# Design review: a minibinder for a CobQ/CobB/MinD/ParA nucleotide binding domain-containing protein

Target sequence: MIVSVASGKGGTGKTLVATSLALAVSERASVQILDCDVEEPNANLFLRASIERTEPVYVPTPRIDADRCNHCGRCAEVCAYHAIASLPSKVIVFPELCHGCGACSYLCPESAIVEANRQVGVVEVGYRGNLELVQGRLNTGEPMPTPVIRKTKMCIYGQTDNHRDVIIDVAPGTSCPVVEAVN

Starting binder sequence: GRYEIVRVLLLDSGRTIPAAIPADMSERRRRYFGALLLAALRDDAALRREARRLAREHDVPLVETDDLVAIELDGRRFTFRRIDGEWYFLAQ

Co-folded model of the target and the binder:
Amino acid sequence: MIVSVASGKGGTGKTLVATSLALAVSERASVQILDCDVEEPNANLFLRASIERTEPVYVPTPRIDADRCNHCGRCAEVCAYHAIASLPSKVIVFPELCHGCGACSYLCPESAIVEANRQVGVVEVGYRGNLELVQGRLNTGEPMPTPVIRKTKMCIYGQTDNHRDVIIDVAPGTSCPVVEAVN
Amino acid sequence: GRYEIVRVLLLDSGRTIPAAIPADMSERRRRYFGALLLAALRDDAALRREARRLAREHDVPLVETDDLVAIELDGRRFTFRRIDGEWYFLAQ
């Protein structure tokens, strides 16, 4: 069973509902609750789970090898997010705009682009009896919550037990974080 | 304050219950709320079974009609109302 809890506004009601559902399940079964409100994770204020593990969340971002680069501008042309500016004497990367798709690196005719990991947040894992809390936490100043939300959700499918019930506390939504948390 | 509106979605069935929630609840009230809401997400019969179970266990009155399930637990009223075939939850 996977249950999603969403709200149109930031507040405590969504988190109260999500934590209440998780506590009810935990009385009889193992349950995982995901706090996907990564800009301001609040579920643990209600749960008081013991945080036992912290994992970094990375976005691969391009780094230009100036010795190999022929200044063709291909990388700037293919970047759908305008994270690369090609100037006559250098190529400038704006890492905060990069979504980590790898197109620029793949298409560079001189193979002058390597990907370096930029840490954008963490995923924290905590426990309270039969309840596991997984919370994503976006680094201050990072503009995109989606990579942290995605990494948080990966704890559902890829790790140990995909038969337990899952409660997802979805970020309040005027942006795509609601879609990422549900999908 | 009053309450916040949240949407609870069971992904397997697509069943959605809008819930109006006060800003604070004790852990005991949250457990009752969670149990009732999980039952309501499954189906109408599951909600009514859980409400009847809690009413017997705690010796409290239960109000049931075709479109209403209401129970008072630990000083908090939990109300499910069906409007146009959809359940809505209100904690008062």

All structures and binding effects described here were predicted by computation, and none was measured in an experiment.

## Helix 1 and the segment leading into it

The first variant put tyrosine in place of both Pro22 and Gly34 of the binder, and its predicted interface was far worse than that of the starting design. That design remained the parent, meaning the best so far and the base for the next edit. Pro22, in a loop, had only grazed target Leu16, while Gly34, in helix 1, had lain just within reach of target Ser20, Leu21 and Ala24. The variant could not be placed reliably on the target. A large ring probably did not fit where glycine faced the target helix, although the paired edits could not be judged separately.

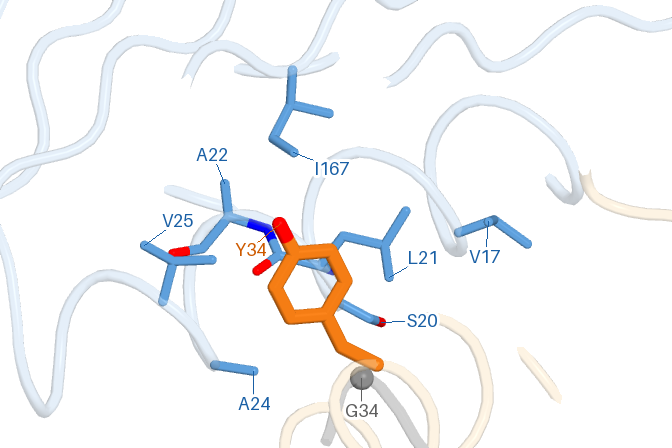
Tyrosine in place of binder Gly34, overlaid on the parent's pose near target Ser20, Leu21 and Ala24, with the old residue gray, the new side chain orange and target residues blue. Only one of the repeated predictions is pictured each time, with dashes for its possible hydrogen bonds; a bond that most other predictions lack is treated as absent in the text.

For phenylalanine in place of binder Leu41, the computed verdict was reduced binding, and the edit was dropped. Leucine had reached from helix 1 to rest against Val3 on a target strand. No dependable binding arrangement emerged with phenylalanine. Since both side chains are hydrophobic, the result suggested that size and shape mattered here too.

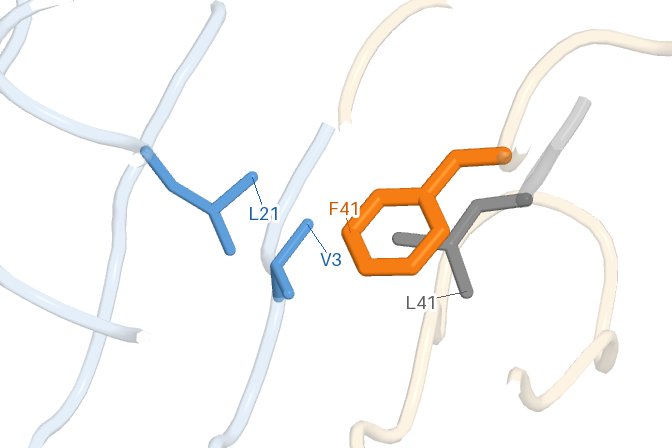
Phenylalanine in place of binder Leu41, with target Val3 and Leu21.

The variant with glutamate in place of binder Ile21 was predicted to keep roughly the parent's affinity, and it was not carried forward. Isoleucine, on strand 2, had lain against target Leu16 and Val17, whereas glutamate found no lasting partner and the binder shifted. Binder Arg7, Leu9 and Leu11 lost their backbone hydrogen bonds to target Ala6, Ser4 and Ile2. In exchange, binder Ile5 met target Val179, and binder Thr16 and Ile17 engaged target Gly11. These new contacts may have offset the losses, so the tie did not show that a charge suited the original site.

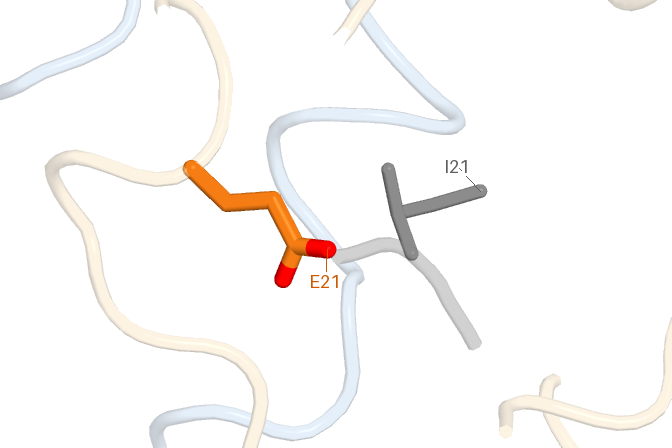
Glutamate in place of binder Ile21, with the parent overlaid on the variant's pose.

## The strand 1 pairing

With glutamate in place of binder Arg7, the modelled interface was better than the parent's, and this variant became the new parent. Both residues made the same backbone hydrogen bond with target Ala6, a type of contact that does not involve the side chain. Elsewhere, binder Leu41 gained contact with target Leu21. Reversing the charge may have improved the local electrostatics, but the contacts at position 7 did not explain the gain.

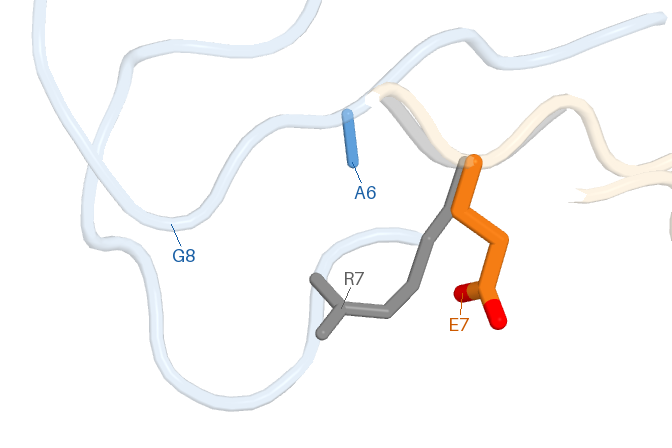
Glutamate in place of binder Arg7, with target Ala6 and Gly8.

The predicted verdict on threonine in place of binder Leu9 was essentially unchanged binding, so leucine stayed. Threonine, which generally suits strands, kept the backbone hydrogen bond with target Ser4 but gave up leucine's contact with target Val178. Other contacts were traded: binder Val6 gained target Val5, for example, while binder Leu41 lost target Leu21. The backbone pairing seemed to matter more here than the side chain.

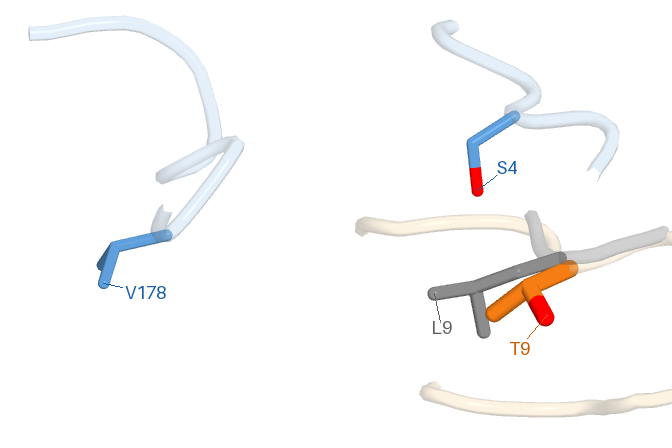
Threonine in place of binder Leu9, with target Ser4 and Val178.

## Along the face of helix 1

The variant with histidine in place of binder Phe33 was expected to lose affinity and was set aside. Phenylalanine had covered Leu16, Val17 and Ser20 on the target helix. Histidine retained only Ser20, to which it formed a hydrogen bond, and binder Leu37 and Leu41 both lost touch with target Leu21. The polar ring's new bond apparently did not make up for the missing hydrophobic contact around target Val17.

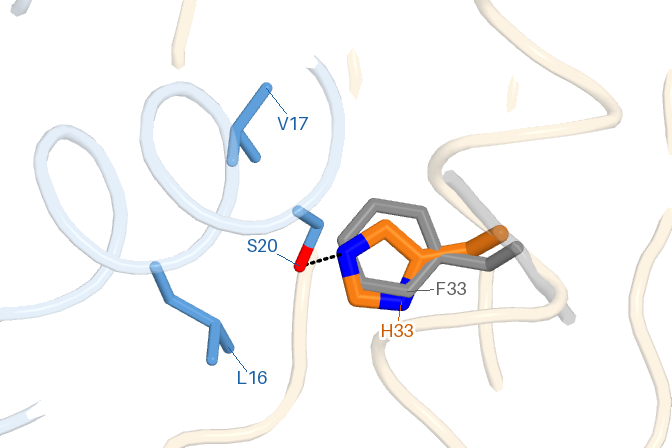
Histidine in place of binder Phe33, with target Leu16, Val17 and Ser20.

Proline in place of binder Leu41 gave a computed interface far worse than the parent's and was not kept. In this parent, leucine bridged target Val3 and Leu21, while the variant had no reliable placement. Proline has a shorter reach and lacks the amide hydrogen that a helix normally uses, so it may have both removed the packing and distorted helix 1.

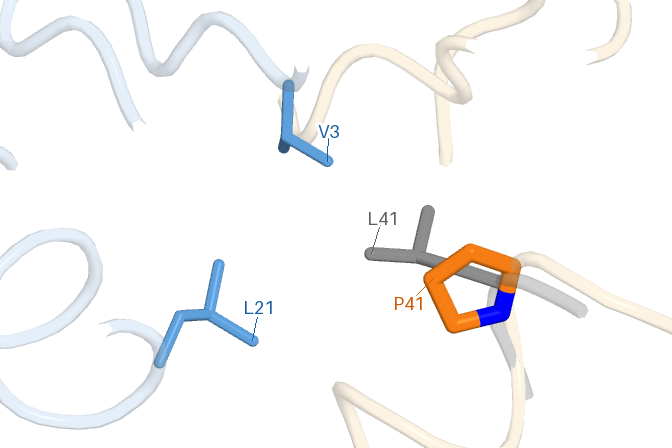
Proline in place of binder Leu41, overlaid on the parent's pose with target Val3 and Leu21.

For proline in place of binder Ala35, the modelled verdict was about the same binding, and the parent stood. Alanine had only brushed target Ala24, and proline sat more fully against it. Binder Arg30 gained contact with target Ser20, while binder Glu4 lost its packing against target Gly13. The cost of a proline in this helix evidently depended on its position, though the contacts did not reveal why this one was tolerated.

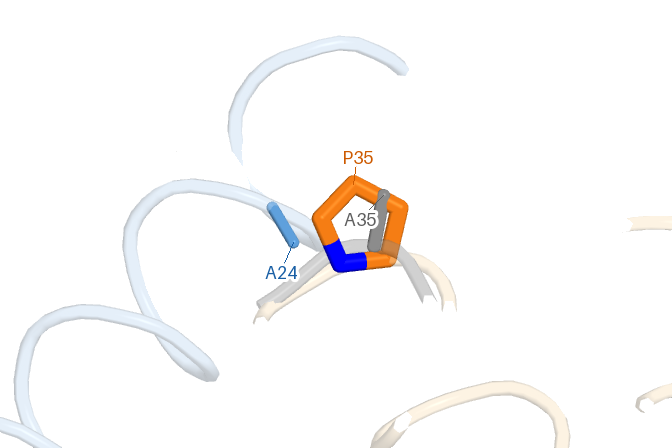
Proline in place of binder Ala35, with target Ala24.

The variant carrying asparagine in place of binder Gly34 was predicted to lose a great deal of affinity and was discarded. Glycine had lightly touched target Ser20, Leu21 and Ala24, and with asparagine no trustworthy complex was obtained. Unlike the earlier tyrosine pair, this edit isolated position 34. The likely reading was that the helices approached too closely to admit even a medium-sized side chain, so glycine's sparse contacts did not signal spare room.

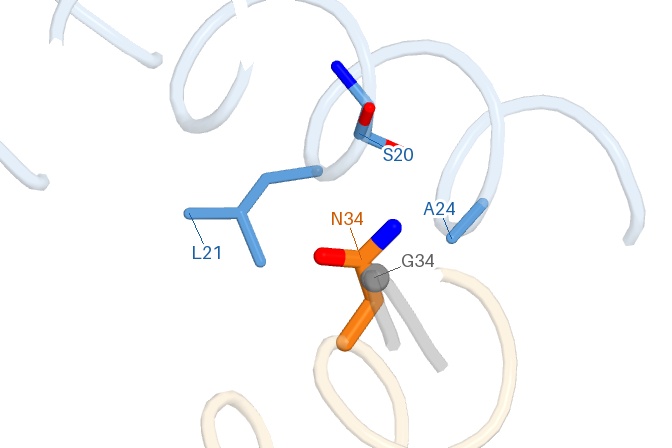
Asparagine in place of binder Gly34, with target Ser20, Leu21 and Ala24.

With tryptophan in place of binder Phe33, the predicted interface was worse than the parent's, and the edit was dropped. Tryptophan still lay against target Val17 and Ser20, though no longer Leu16. Binder Glu27 and Arg31 gained contacts with target Leu23, but binder Ile21 lost target Val17, binder Glu4 lost target Gly11, and binder Arg30 traded target Phe46 for a hydrogen bond to target Ser20. The larger ring may have unsettled the surrounding fit.

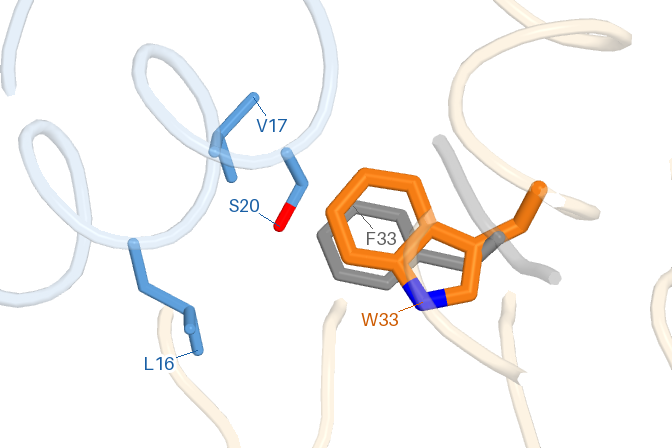
Tryptophan in place of binder Phe33, with target Leu16, Val17 and Ser20.

The computed verdict on alanine in place of binder Ile5, together with asparagine in place of binder Leu41, was greatly reduced binding. Neither edit was kept. Ile5, on strand 1, had made only glancing contact with target Ser7, whereas Leu41 had been seated against target Val3 and Leu21. The variant's position on the target was uncertain. A polar amide at that hydrophobic site was the more plausible cause, but a contribution from the strand edit could not be excluded.

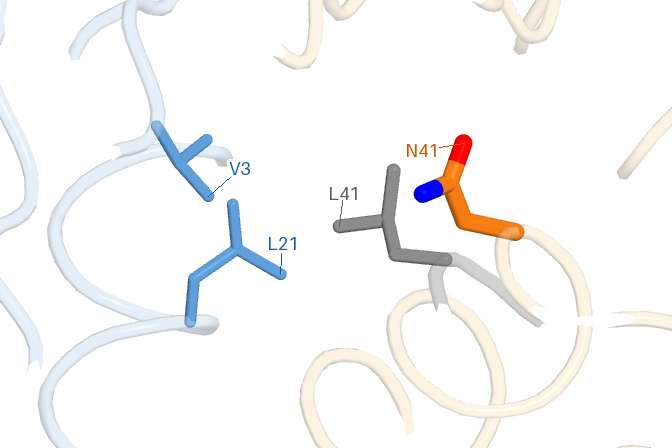
Asparagine in place of binder Leu41, with target Val3 and Leu21.

The variant with lysine in place of binder Leu38 and glutamate in place of binder Leu41 was expected to lose much of its affinity, leaving the parent unchanged. Leu38 had contacted target Met1, Ala24 and Val25, one helical turn from Leu41 on target Val3 and Leu21. No credible bound arrangement was found. Burying charges against this nonpolar patch would probably be costly, although the share due to each edit was unknown.

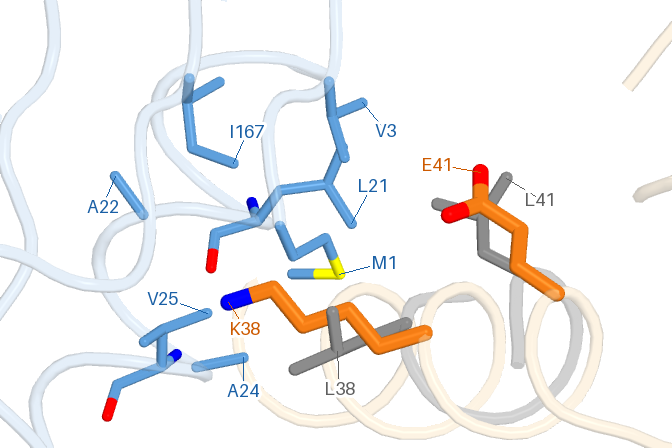
Lysine in place of binder Leu38 and glutamate in place of binder Leu41, overlaid on the parent's pose near target Met1, Val3, Leu21, Ala24 and Val25.

## Around target Leu16 to Leu23

With asparagine in place of binder Leu10 and glutamine in place of binder Arg30, the modelled interface was better than the parent's, and both edits were carried forward. On strand 1, asparagine touched target Met1 as leucine had. In helix 1, arginine had leaned on target Leu16 and Phe46. Glutamine instead lay against target Leu16 and Ser20, and formed hydrogen bonds to target Thr19, Ser20 and the Leu16 backbone.

An amide can both donate and accept hydrogen bonds, which plausibly suited these hydroxyl-bearing residues. However, contacts also grew next to position 10, where binder Leu11 gained target Ser4 and binder Asp12 engaged target Met1 and Ile2. Neither edit could be credited alone.

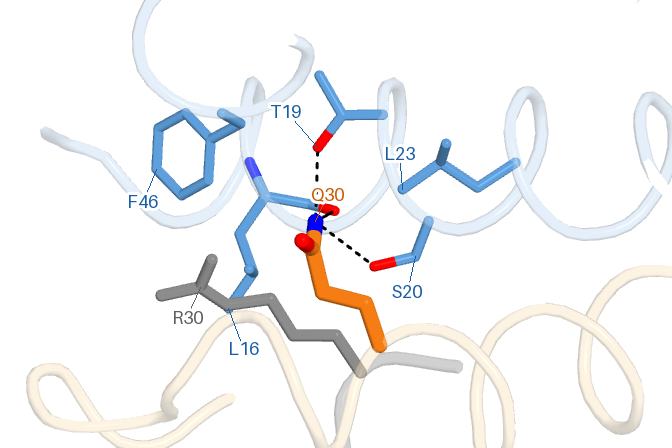
Glutamine in place of binder Arg30, with target Leu16, Thr19, Ser20, Leu23 and Phe46.

The predicted verdict on isoleucine in place of binder Leu37 was little change in binding, and leucine was retained. Both isomers rested on target Leu21. Binder Glu27 and Arg31 picked up target Leu23 and binder Ile21 reached target Gly13, while binder Leu38 lost target Met1. The site appeared indifferent to this change in branching.

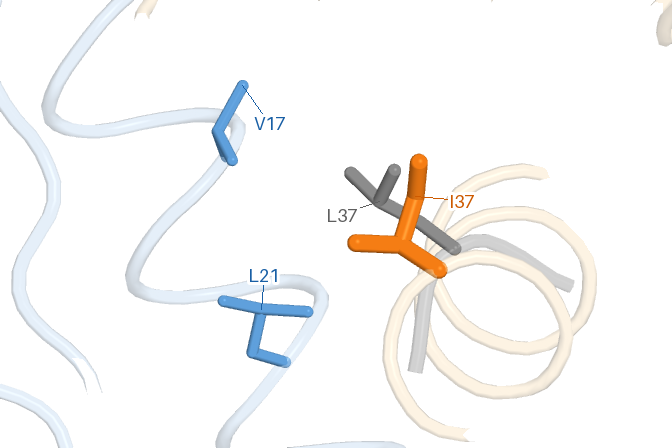
Isoleucine in place of binder Leu37, with target Val17 and Leu21.

The variant with methionine in place of binder Phe33 was predicted to gain affinity and became the parent. Methionine kept the contact with target Val17 but gave up target Leu16 and Ser20, and binder Leu37 lost target Leu21. Meanwhile, the backbone of binder Ala23 gained a hydrogen bond to target Thr12, and binder Glu27 and Gln30 settled against target Leu23. Set beside histidine and tryptophan, which were tested on an earlier parent, this suggested that a flexible, nonpolar chain could cover target Val17 while letting its neighbours fit more closely.

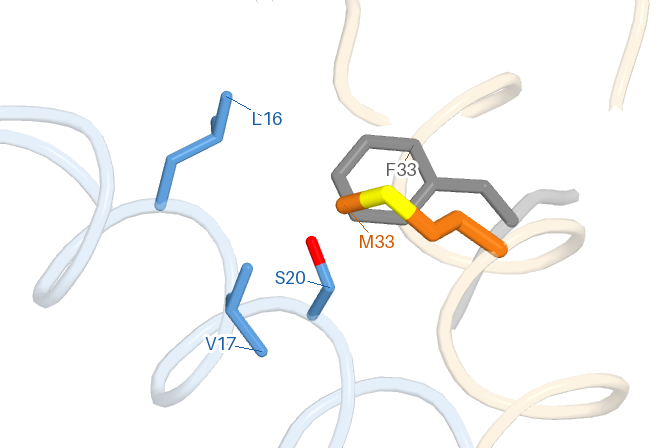
Methionine in place of binder Phe33, with target Leu16, Val17 and Ser20.

## The interface as a whole

The best design overall was this methionine variant: GRYEIVEVLNLDSGRTIPAAIPADMSERRQRYMGALLLAALRDDAALRREARRLAREHDVPLVETDDLVAIELDGRRFTFRRIDGEWYFLAQ

It differed from the start by carrying Glu7, Asn10, Gln30 and Met33. Its predicted binding was far better, and its interface was modelled with confidence.

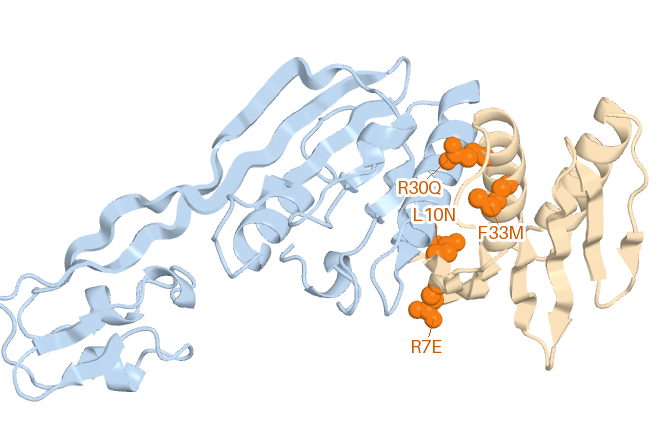
The final complex, with the target pale blue, the binder pale orange and the side chains that differ from the start as orange spheres.

The predictions favored a binder that paired with the target's first strand and laid a helix against the neighbouring target helix. Binder positions 7, 9 and 11 supplied backbone bonds to target Ala6, Ser4 and Ile2, with glutamate preferred to arginine at 7 and threonine tolerated at 9. Binder Glu4 and Val6 engaged the region around target Gly13, and binder Glu27 and Arg31 formed salt bridges with target Arg128 and Glu27, respectively, though none of those positions was varied.

On binder helix 1, the predictions favored glycine at 34, leucine at 41 against target Val3, and methionine at 33 against target Val17. Leucine and isoleucine served about equally at 37. Hydrogen-bonding glutamine at 30 was favored in combination with asparagine at 10, and the case for leucine at 38 rested on its nonpolar contacts and a paired edit. The choices to avoid were added bulk at 34, histidine or tryptophan at 33, and phenylalanine, proline or probably any polar or charged side chain at 41.